User: What does a nanobody have to solve at a site where oily side chains sit among acids and lysines? The target is the Roadblock/LAMTOR2 domain-containing protein from Chlorobiales, and these are the two chains, each numbered sequentially as shown.
Target: MRNFSEVISLFRGLPSVEGVLLIDSDGLTLVSSFSDKDAHIALSPTFHLLLDGMFKTLETIGESANQVCIVQDARVIFAIPVYDLILVVYSQKQYLAELQAKLHDTAAILQAIAKPNFQTT
Starting nanobody: QVQLQESGGGLVQPGGSLRLSCAASGSSVSRYPIGWYRQAPGKQRELVAAIYIWGSREYADSVKGRFTISRDNAKNTVYLQMNSLKPEDTAVYYCTAQSRAYNTQYWGQGTQVTVSS

Here is the predicted structure of the unmutated complex.
């Protein structure tokens, strides 16, 4: 685990952020900011199946996406694929421009930590 | 566990094209970041191209614009389309799959590409 637990702290300065998850390609949660009482808010393991289906379909037609945004009545859920991981951020609808800048910066940091080692070993 | 088998190598003239295939068995190519490496005699292996689980791609600077990595999940195969081939592309090409879950990297046996007139 290459400091994945620190991904939560990257959002500490953004009060609109309600939760942060880092999940792998099989839907296993590697990092969660949710307490046990709030665990029902976090998307189920089936969320990665939704993203996997969408990205594979896009790949079939020669397209891609950098980010998924799900708009609900009270919140917005962002999902950003990073290699074999998905960063999921739950946010209030306010301050979305500031959040998008933070998501971009956080994805870049996570890319540096999570990059698969294709080196000769 | 995934097993990888490369194919499609051969002798080609400069300016020609080849398509390499990396067929997987035992698991799906869609579950792994897949890379193509090459190694010329007396040189270190270098990463040529990679395709990640959700479709993003990377290329070495020396092959950008000439090589394209793609994936056909129905055939459980990753391809490397190599266009505008040059003598310096001569190498053994290997495909590899990385598993974060098992902290390991699976390798194929390699396929020879020779670019010569």
């Amino acid at each position: 685990m290459r400091n994945f637990s620190e991904v939560i702290s990257l959002f500490r300065g953004l009060p609109s952020v309600e939760g942060v998850l880092l999940i792998d390609s099989d839907g296993l949660t590697l990092v969660s900011s949710f307490s046990d009482k709030d665990a029902h808010i976090a998307l189920s393991p089936t969320f990665h199946l939704l993203l996997d289906g969408m990205f594979k379909t896009l790949e079939t037609i020669g397209e891609s996406a950098n980010q998924v945004c799900i708009v609900q009545d009270a919140r917005v859920i962002f999902a950003i694929p990073v290699y074999d991981l998905i960063l999921v951020v739950y946010s209030q609808k306010q301050y979305l421009a500031e959040l998008q800048a933070k998501l971009h910066d956080t994805a870049a940091i996570l890319q540096a930590i999570a990059k698969p080692n294709f080196q000769t070993t | 566990q995934v097993q990888l088998q490369e194919s499609g190598g051969g002798l080609v003239q400069p300016g020609g094209s080849l398509r390499l295939s990396c067929a997987a068995s035992g698991s799906s190519v869609s579950r792994y970041p897949i890379g193509w490496y090459r190694q010329a005699p007396g040189k270190q292996r270098e990463l040529v191209a990679a395709i990640y689980i959700w479709g993003s791609r990377e290329y070495a600077d020396s092959v950008k614009g000439r090589f394209t990595i793609s994936r056909d999940n129905a055939k459980n195969t990753v391809y490397l389309q190599m266009n505008s081939l040059k003598p310096e592309d001569t190498a053994v090409y290997y495909c590899t799959a990385q598993s974060r879950a098992y902290n390991t990297q699976y390798w194929g046996q390699g396929t020879q590409v020779t670019v010569s007139s």

Expert: It has to cover the grease and pair the charges at once. On the target, F55, P81, L85 and I86 form a nonpolar patch, with the acids D24, D26, D52 and D84 and the lysine K56 close by. Near the chain's end, F118 offers a second oily surface beside K115 and P116. The binding effects discussed here, like the structures, are computed predictions; none has been measured.

In the starting model, binder W54 in CDR2 covers much of the first patch. Y37, L47, A50, Y52, T96, Q98 and Q105 gather around target F118. Binder R100 in CDR3 forms a salt bridge with target D84, E58 pairs with K115, and R71 pairs with E59.

User: Start with position 50, at the beginning of CDR2, where a small alanine rests on target F118. Does the A50D variant hold on to the target more tightly?

Expert: Seemingly yes; predicted binding improves, and D50 enters the parent sequence. The alanine offered only a small nonpolar contact with F118. The aspartate instead forms a salt bridge with target K115, and opposite charges attract, which probably helps. The whole pose shifts too: binder Y52 gains contact with Q111, while S30 loses its hydrogen bond to K56, so the charge pair may not be the full story.

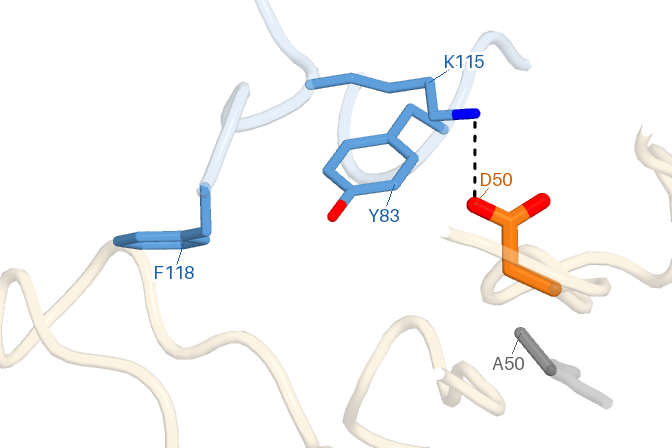
A50D in close-up, with the old side chain gray, the new one orange and target residues Y83, K115 and F118 blue. Each close-up shows one of several predicted models, with close polar atoms joined by dashes; a bond that most other predictions lack is treated as absent in the text.

User: Next is the large CDR2 tryptophan lying over the target's first oily patch. Does W54Y weaken or strengthen binding to the target?

Expert: It weakens it, by prediction, so W54 stays. Tyrosine keeps the hydrogen bond to target D52 and still touches F55, K56, P81, D84 and I86, but it gives up S25 and L85. Its smaller ring probably covers this patch less fully in this parent sequence. The salt bridge between binder D50 and target K115 also disappears, so the ring need not be the only cause.

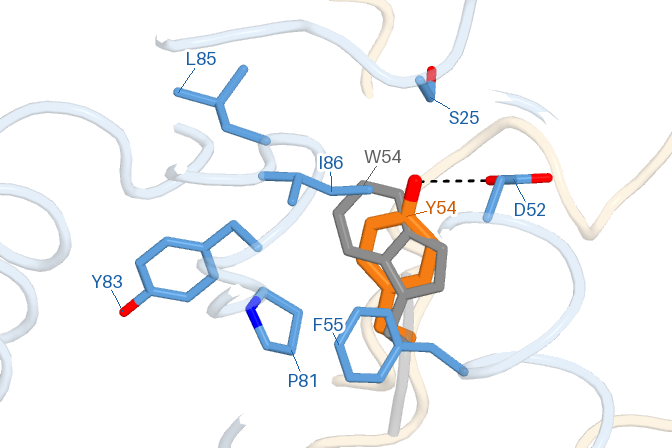
W54Y in close-up, with target residues S25, D52, F55, P81, Y83, L85 and I86.

User: The neighbouring CDR2 residue, I53, touches target D84 and pairs backbone to backbone with Y83. Is the interaction with the target likely to be reinforced by I53V?

Expert: No, it's likely undermined, and the parent sequence keeps I53. That is a modelled result the local contacts don't explain: the shorter valine keeps both of isoleucine's contacts and adds S25. The changes lie elsewhere, as the pose shifts and two polar links vanish, D50 with K115 and Y52 with Q111. Their loss may contribute, but this trial can't prove it.

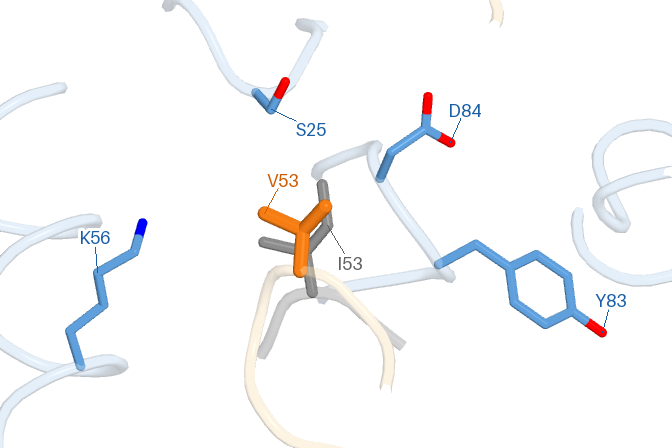
I53V in close-up, with target residues S25, K56, Y83 and D84.

User: Y52, also in CDR2, packs on target Y83 and hydrogen-bonds to Q111 and K115. Is the Y52S variant going to bind the target worse?

Expert: No, about equally, according to the prediction; Y52 is retained. Serine keeps only the contact with Y83 and loses those with Q111 and K115. Nearby, W54 trades its hydrogen bond to D52 for one to the backbone of L85. Serine is far smaller than tyrosine, so the near-tie suggests that the ring at 52 isn't essential in this setting.

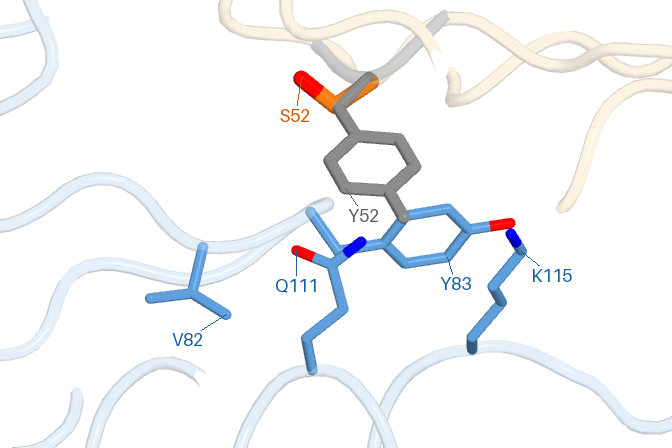
Y52S in close-up, with target residues V82, Y83, Q111 and K115.

User: Back to position 54, this time with a flexible, non-aromatic side chain. How's binding affected by W54M?

Expert: Negatively, and by a large margin in the prediction, so W54 remains. Tryptophan spans S25, F55, K56, P81, D84, L85 and I86 and hydrogen-bonds to D52. With methionine, the model doesn't settle on a trustworthy arrangement, so there are no reliable new contacts to compare. Methionine is nonpolar but has no aromatic ring, which may leave it a poor stand-in here.

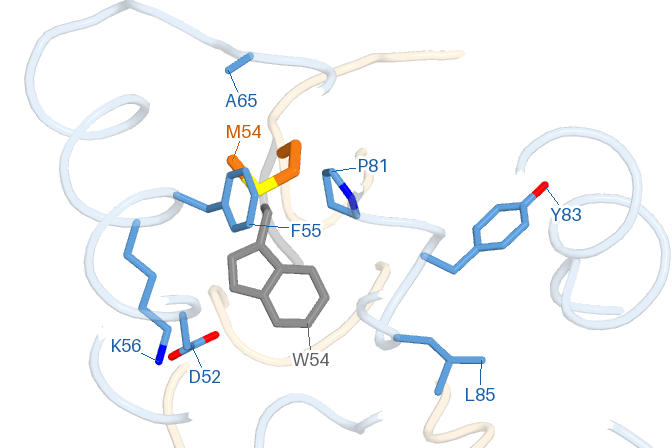
W54M in close-up, with target residues D52, F55, K56, A65, P81, Y83 and L85.

User: Now three substitutions together: I53V and W54Y in CDR2, plus A101S in CDR3, where the alanine has no steady target contact. Does the combined variant hold on to the target more tightly?

Expert: Seemingly yes; the prediction favors the trio, and V53, Y54 and S101 all join the parent sequence. V53 touches S25 and D84. Y54 keeps its hydrogen bond to D52 and takes over the backbone pairing with Y83. S101 adds hydrogen bonds to D24 and D26, a plausible gain because serine is polar where alanine is not.

The pose shifts again, and the D50 salt bridge with K115 is lost. I53V and W54Y each looked worse alone, and A101S hasn't been tested alone, so the gain belongs to the combination.

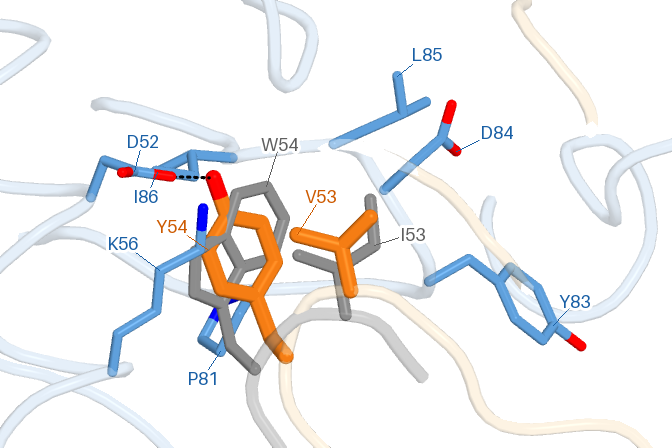
W54Y and I53V in close-up, with target residues D52, K56, P81, Y83, D84, L85 and I86.

User: In this new parent sequence, Y52 rests on target Y83 and P116. Does Y52F weaken or strengthen binding to the target?

Expert: Neither; it's steady in the prediction, and Y52 is kept. Phenylalanine retains both contacts and adds one with K115. The substitution removes a hydroxyl but preserves the aromatic ring, which probably explains why so little changes.

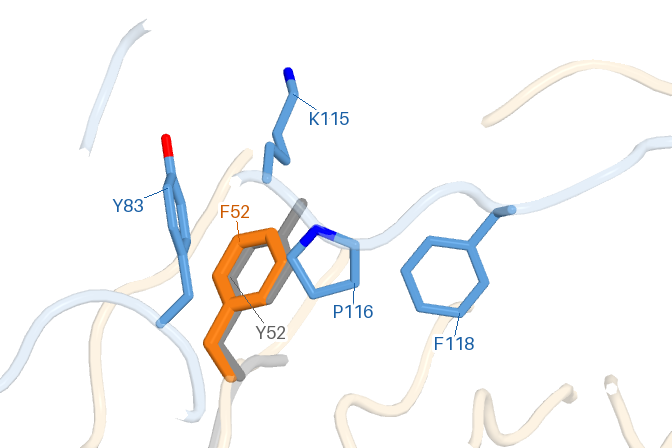
Y52F in close-up, with target residues Y83, K115, P116 and F118.

User: S101 in CDR3 hydrogen-bonds to target D24 and D26. Is the interaction with the target likely to be reinforced by S101G?

Expert: No, it's likely undermined, so the parent sequence keeps S101. Glycine retains only a marginal contact with D24, and both hydrogen bonds go. With no side chain to offer the acids, that loss is a reasonable explanation for the weaker predicted binding. The backbone pairing between binder Y54 and target Y83 disappears as well.

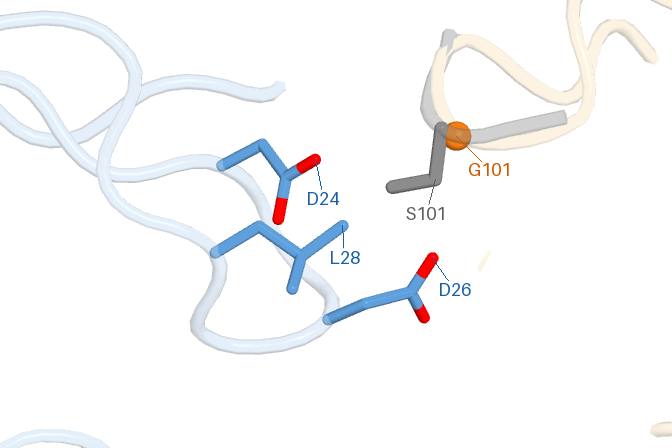
S101G in close-up, with target residues D24, D26 and L28.

User: R31 in CDR1 forms a salt bridge with target D26, while its backbone hydrogen-bonds to S25. Is the R31K variant going to bind the target worse?

Expert: No, about equally, by prediction; R31 stays in place. Lysine is also positively charged, yet the model shows no salt bridge to D26. The backbone hydrogen bond to S25 survives. The modelled charge pair therefore doesn't seem decisive for binding.

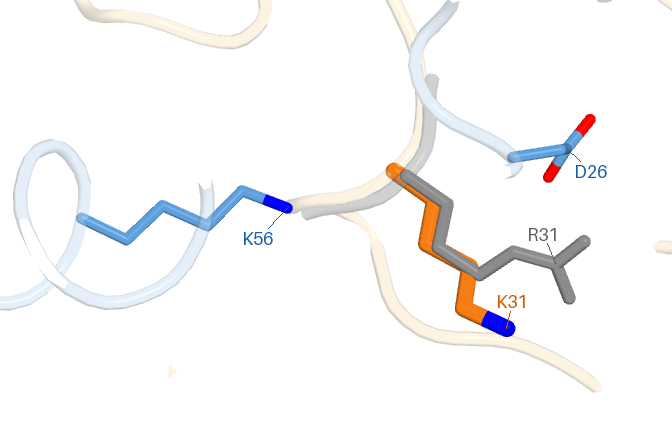
R31K in close-up, with target residues D26 and K56.

User: Return to S101, now with a bulky aromatic side chain in place of the small serine. How's binding affected by S101Y?

Expert: Negatively, the model suggests, and S101 is retained. Tyrosine makes no steady target contact, so the hydrogen bonds to D24 and D26 are gone. It has a hydroxyl too, so polarity alone isn't enough. Its much larger size probably suits this spot poorly.

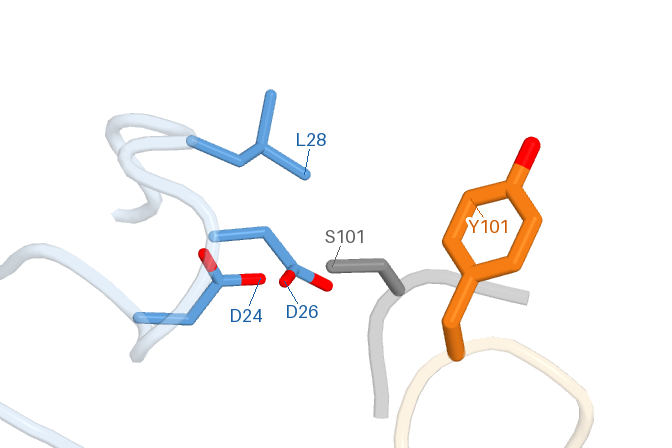
S101Y in close-up, with target residues D24, D26 and L28.

User: P33 in CDR1 touches target D84, P116 and F118. Does the P33S variant hold on to the target more tightly?

Expert: Seemingly yes; predicted binding improves, and S33 joins the parent sequence. The serine itself makes fewer contacts, keeping F118 but losing D84 and P116. The gains lie elsewhere: binder R45 hydrogen-bonds to the backbone of T120, and Y54 now reaches S25 and L85. R31 loses its backbone hydrogen bond to S25. Those new contacts may support the better prediction, but the contacts at 33 alone don't account for it.

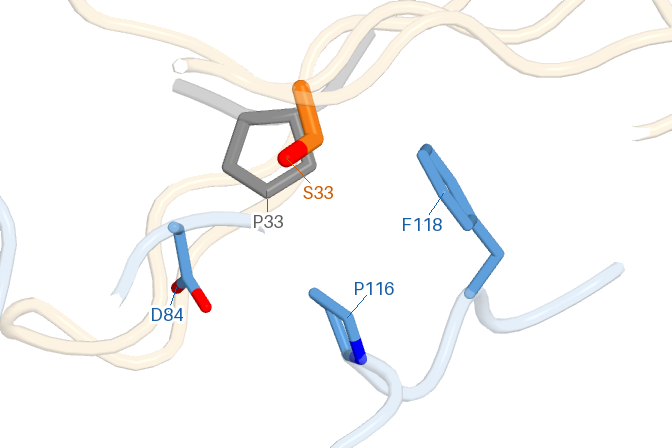
P33S in close-up, with target residues D84, P116 and F118.

User: R100 in CDR3 pairs with target D84, packs on L85 and hydrogen-bonds to the backbone of A114. Does R100Y weaken or strengthen binding to the target?

Expert: It weakens it, with a large predicted loss, so R100 stays. Tyrosine still touches D84 and L85 and picks up R2, F4 and P116, including a hydrogen bond to R2. It can't replace arginine's positive charge, however, and the salt bridge with D84 is lost along with the A114 link. Losing that charge pairing is the likeliest reason, since the new contacts don't make up for it.

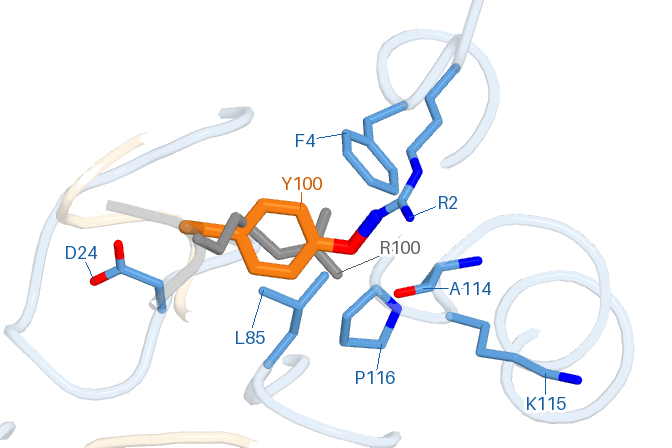
R100Y in close-up, with target residues R2, F4, D24, L85, A114, K115 and P116.

User: Another trio: G35L in CDR1, V53R in CDR2 and Q105R in CDR3. G35 barely meets F118, V53 touches S25 and D84, and Q105 packs on F118 and Q119 and bonds to the Q119 backbone. Is the interaction with the target likely to be reinforced by these substitutions?

Expert: No, it's likely undermined, and severely; none is carried forward. L35 packs on F118, and R53 forms a salt bridge with D52, but R53 also sits near K56, where like charges repel. R105 gives up F118 and Q119 for the backbone of T121. Elsewhere, Y37 loses F118 and R31 loses its pairing with D26. Charge repulsion may contribute, but the predicted loss can't be assigned to any one of the three.

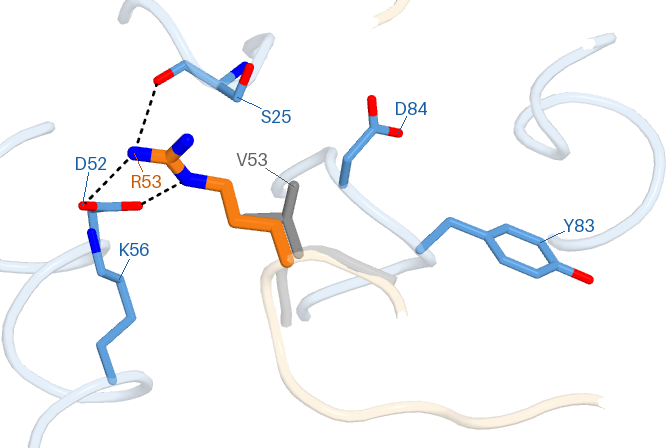
V53R in close-up, with target residues S25, D52, K56, Y83 and D84.

User: Three more go in together: Y52L and S56R in CDR2, and Y102W in CDR3. Y52 contacts Y83, K115 and P116, while S56 and Y102 have only marginal contacts, with Y83 and D26. Is this variant going to bind the target worse?

Expert: Yes, worse, and by a large predicted margin, so the parent sequence is unchanged. L52 keeps Y83 but loses K115 and P116. R56 makes only a marginal contact with Q111, while W102 gains packing and a hydrogen bond with D26. Binder S33 and Y37 also lose contacts with F118 and T120 respectively. Leucine's lack of an aromatic ring may matter, but the trial doesn't isolate it.

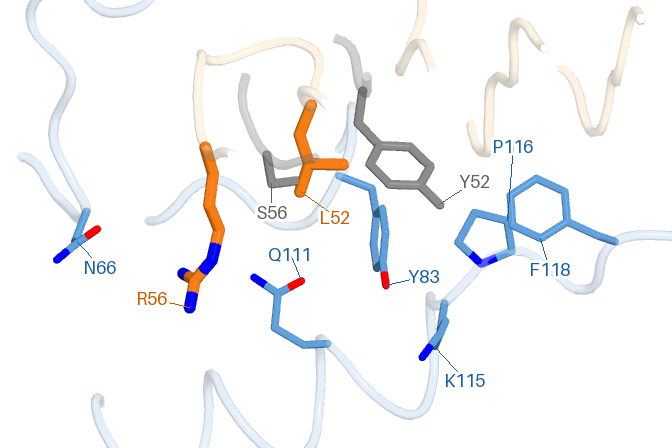
Y52L and S56R in close-up, with target residues N66, Y83, Q111, K115, P116 and F118.

User: Y54 now covers S25, F55, P81, D84, L85 and I86, hydrogen-bonds to D52 and pairs through its backbone with Y83. How's binding affected by Y54Q?

Expert: Negatively, according to the prediction, and Y54 is retained. Glutamine keeps P81, D84, I86 and the backbone pairing, and adds a hydrogen bond to the backbone of D84. It loses D52, S25, F55 and L85. Being polar and non-aromatic, it probably covers the oily patch less well.

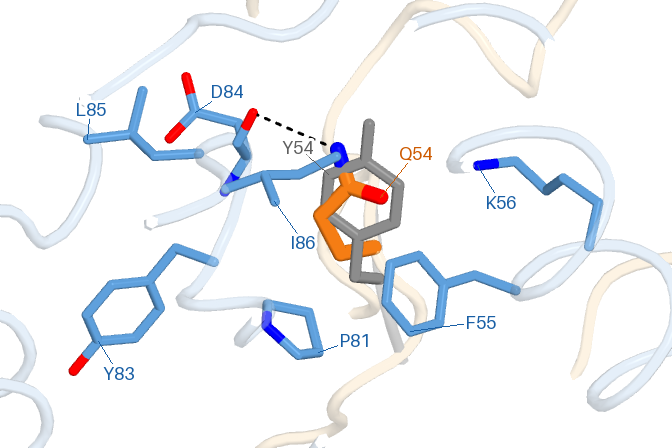
Y54Q in close-up, with target residues F55, K56, P81, Y83, D84, L85 and I86.

User: What about restoring the original tryptophan at this position, with the other accumulated changes still present? Does the Y54W variant hold on to the target more tightly?

Expert: Seemingly not; its grip loosens greatly in the prediction, so Y54 stays. Tryptophan still packs on S25, D52, F55, P81, D84 and I86, but loses L85, the hydrogen bond to D52 and the backbone pairing with Y83. S33 also loses F118. The larger ring probably fits less well among the present neighbours, although W54 was favored over tyrosine in the earlier parent sequence.

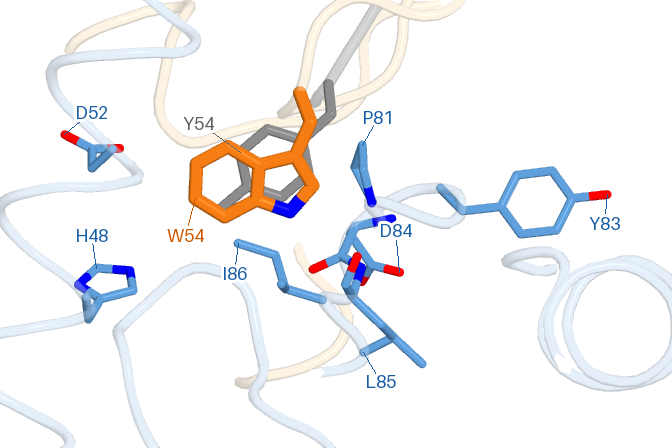
Y54W in close-up, with target residues H48, D52, P81, Y83, D84, L85 and I86.

User: Which sequence stands as the overall best, and what does this target want from a binder?

Expert: The overall best carries P33S, A50D, I53V, W54Y and A101S, and its predicted binding is far better than the starting design's.
Final nanobody: QVQLQESGGGLVQPGGSLRLSCAASGSSVSRYSIGWYRQAPGKQRELVADIYVYGSREYADSVKGRFTISRDNAKNTVYLQMNSLKPEDTAVYYCTAQSRSYNTQYWGQGTQVTVSS

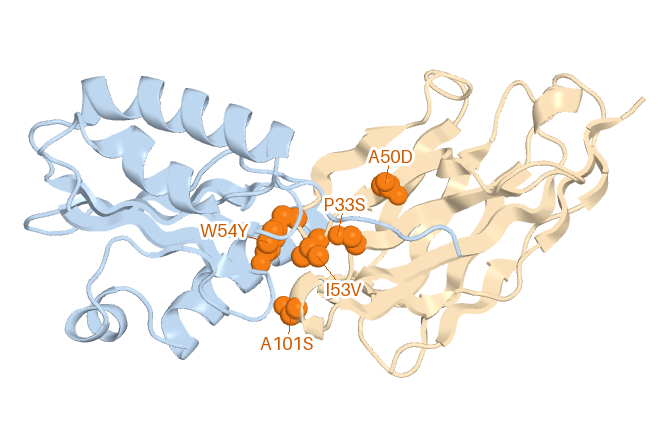
The whole final complex, with the target pale blue, the nanobody pale orange and the side chains that differ from the start shown as orange spheres.

The predictions favor an aromatic residue at binder position 54, against F55, P81, L85 and I86 and near D52. Tyrosine suits the final setting and tryptophan suited the earlier one, so the best ring depends on its neighbours. Methionine and glutamine fared worse in their respective settings.

At 100, they favor arginine's positive charge facing D84. At 101, they favor a small polar serine near D24 and D26; glycine lacks the side chain, and tyrosine is probably too bulky.

Around F118, S33 and D50 are favored, while Y37, T96, Q98 and Q105 also line that surface. D50's early salt bridge with K115 is absent from the final model, where E58 makes that pairing instead, so its lasting role is uncertain.

Position 52 tolerates serine or phenylalanine in the settings tried, and 31 tolerates lysine. Valine at 53 is favored only as part of a combination. Be cautious about arginine at 53, near K56, and leucine at 52: both appeared only in groups that fared badly, so neither is condemned on its own. Above all, the predictions favor rechecking a substitution whenever its neighbours change.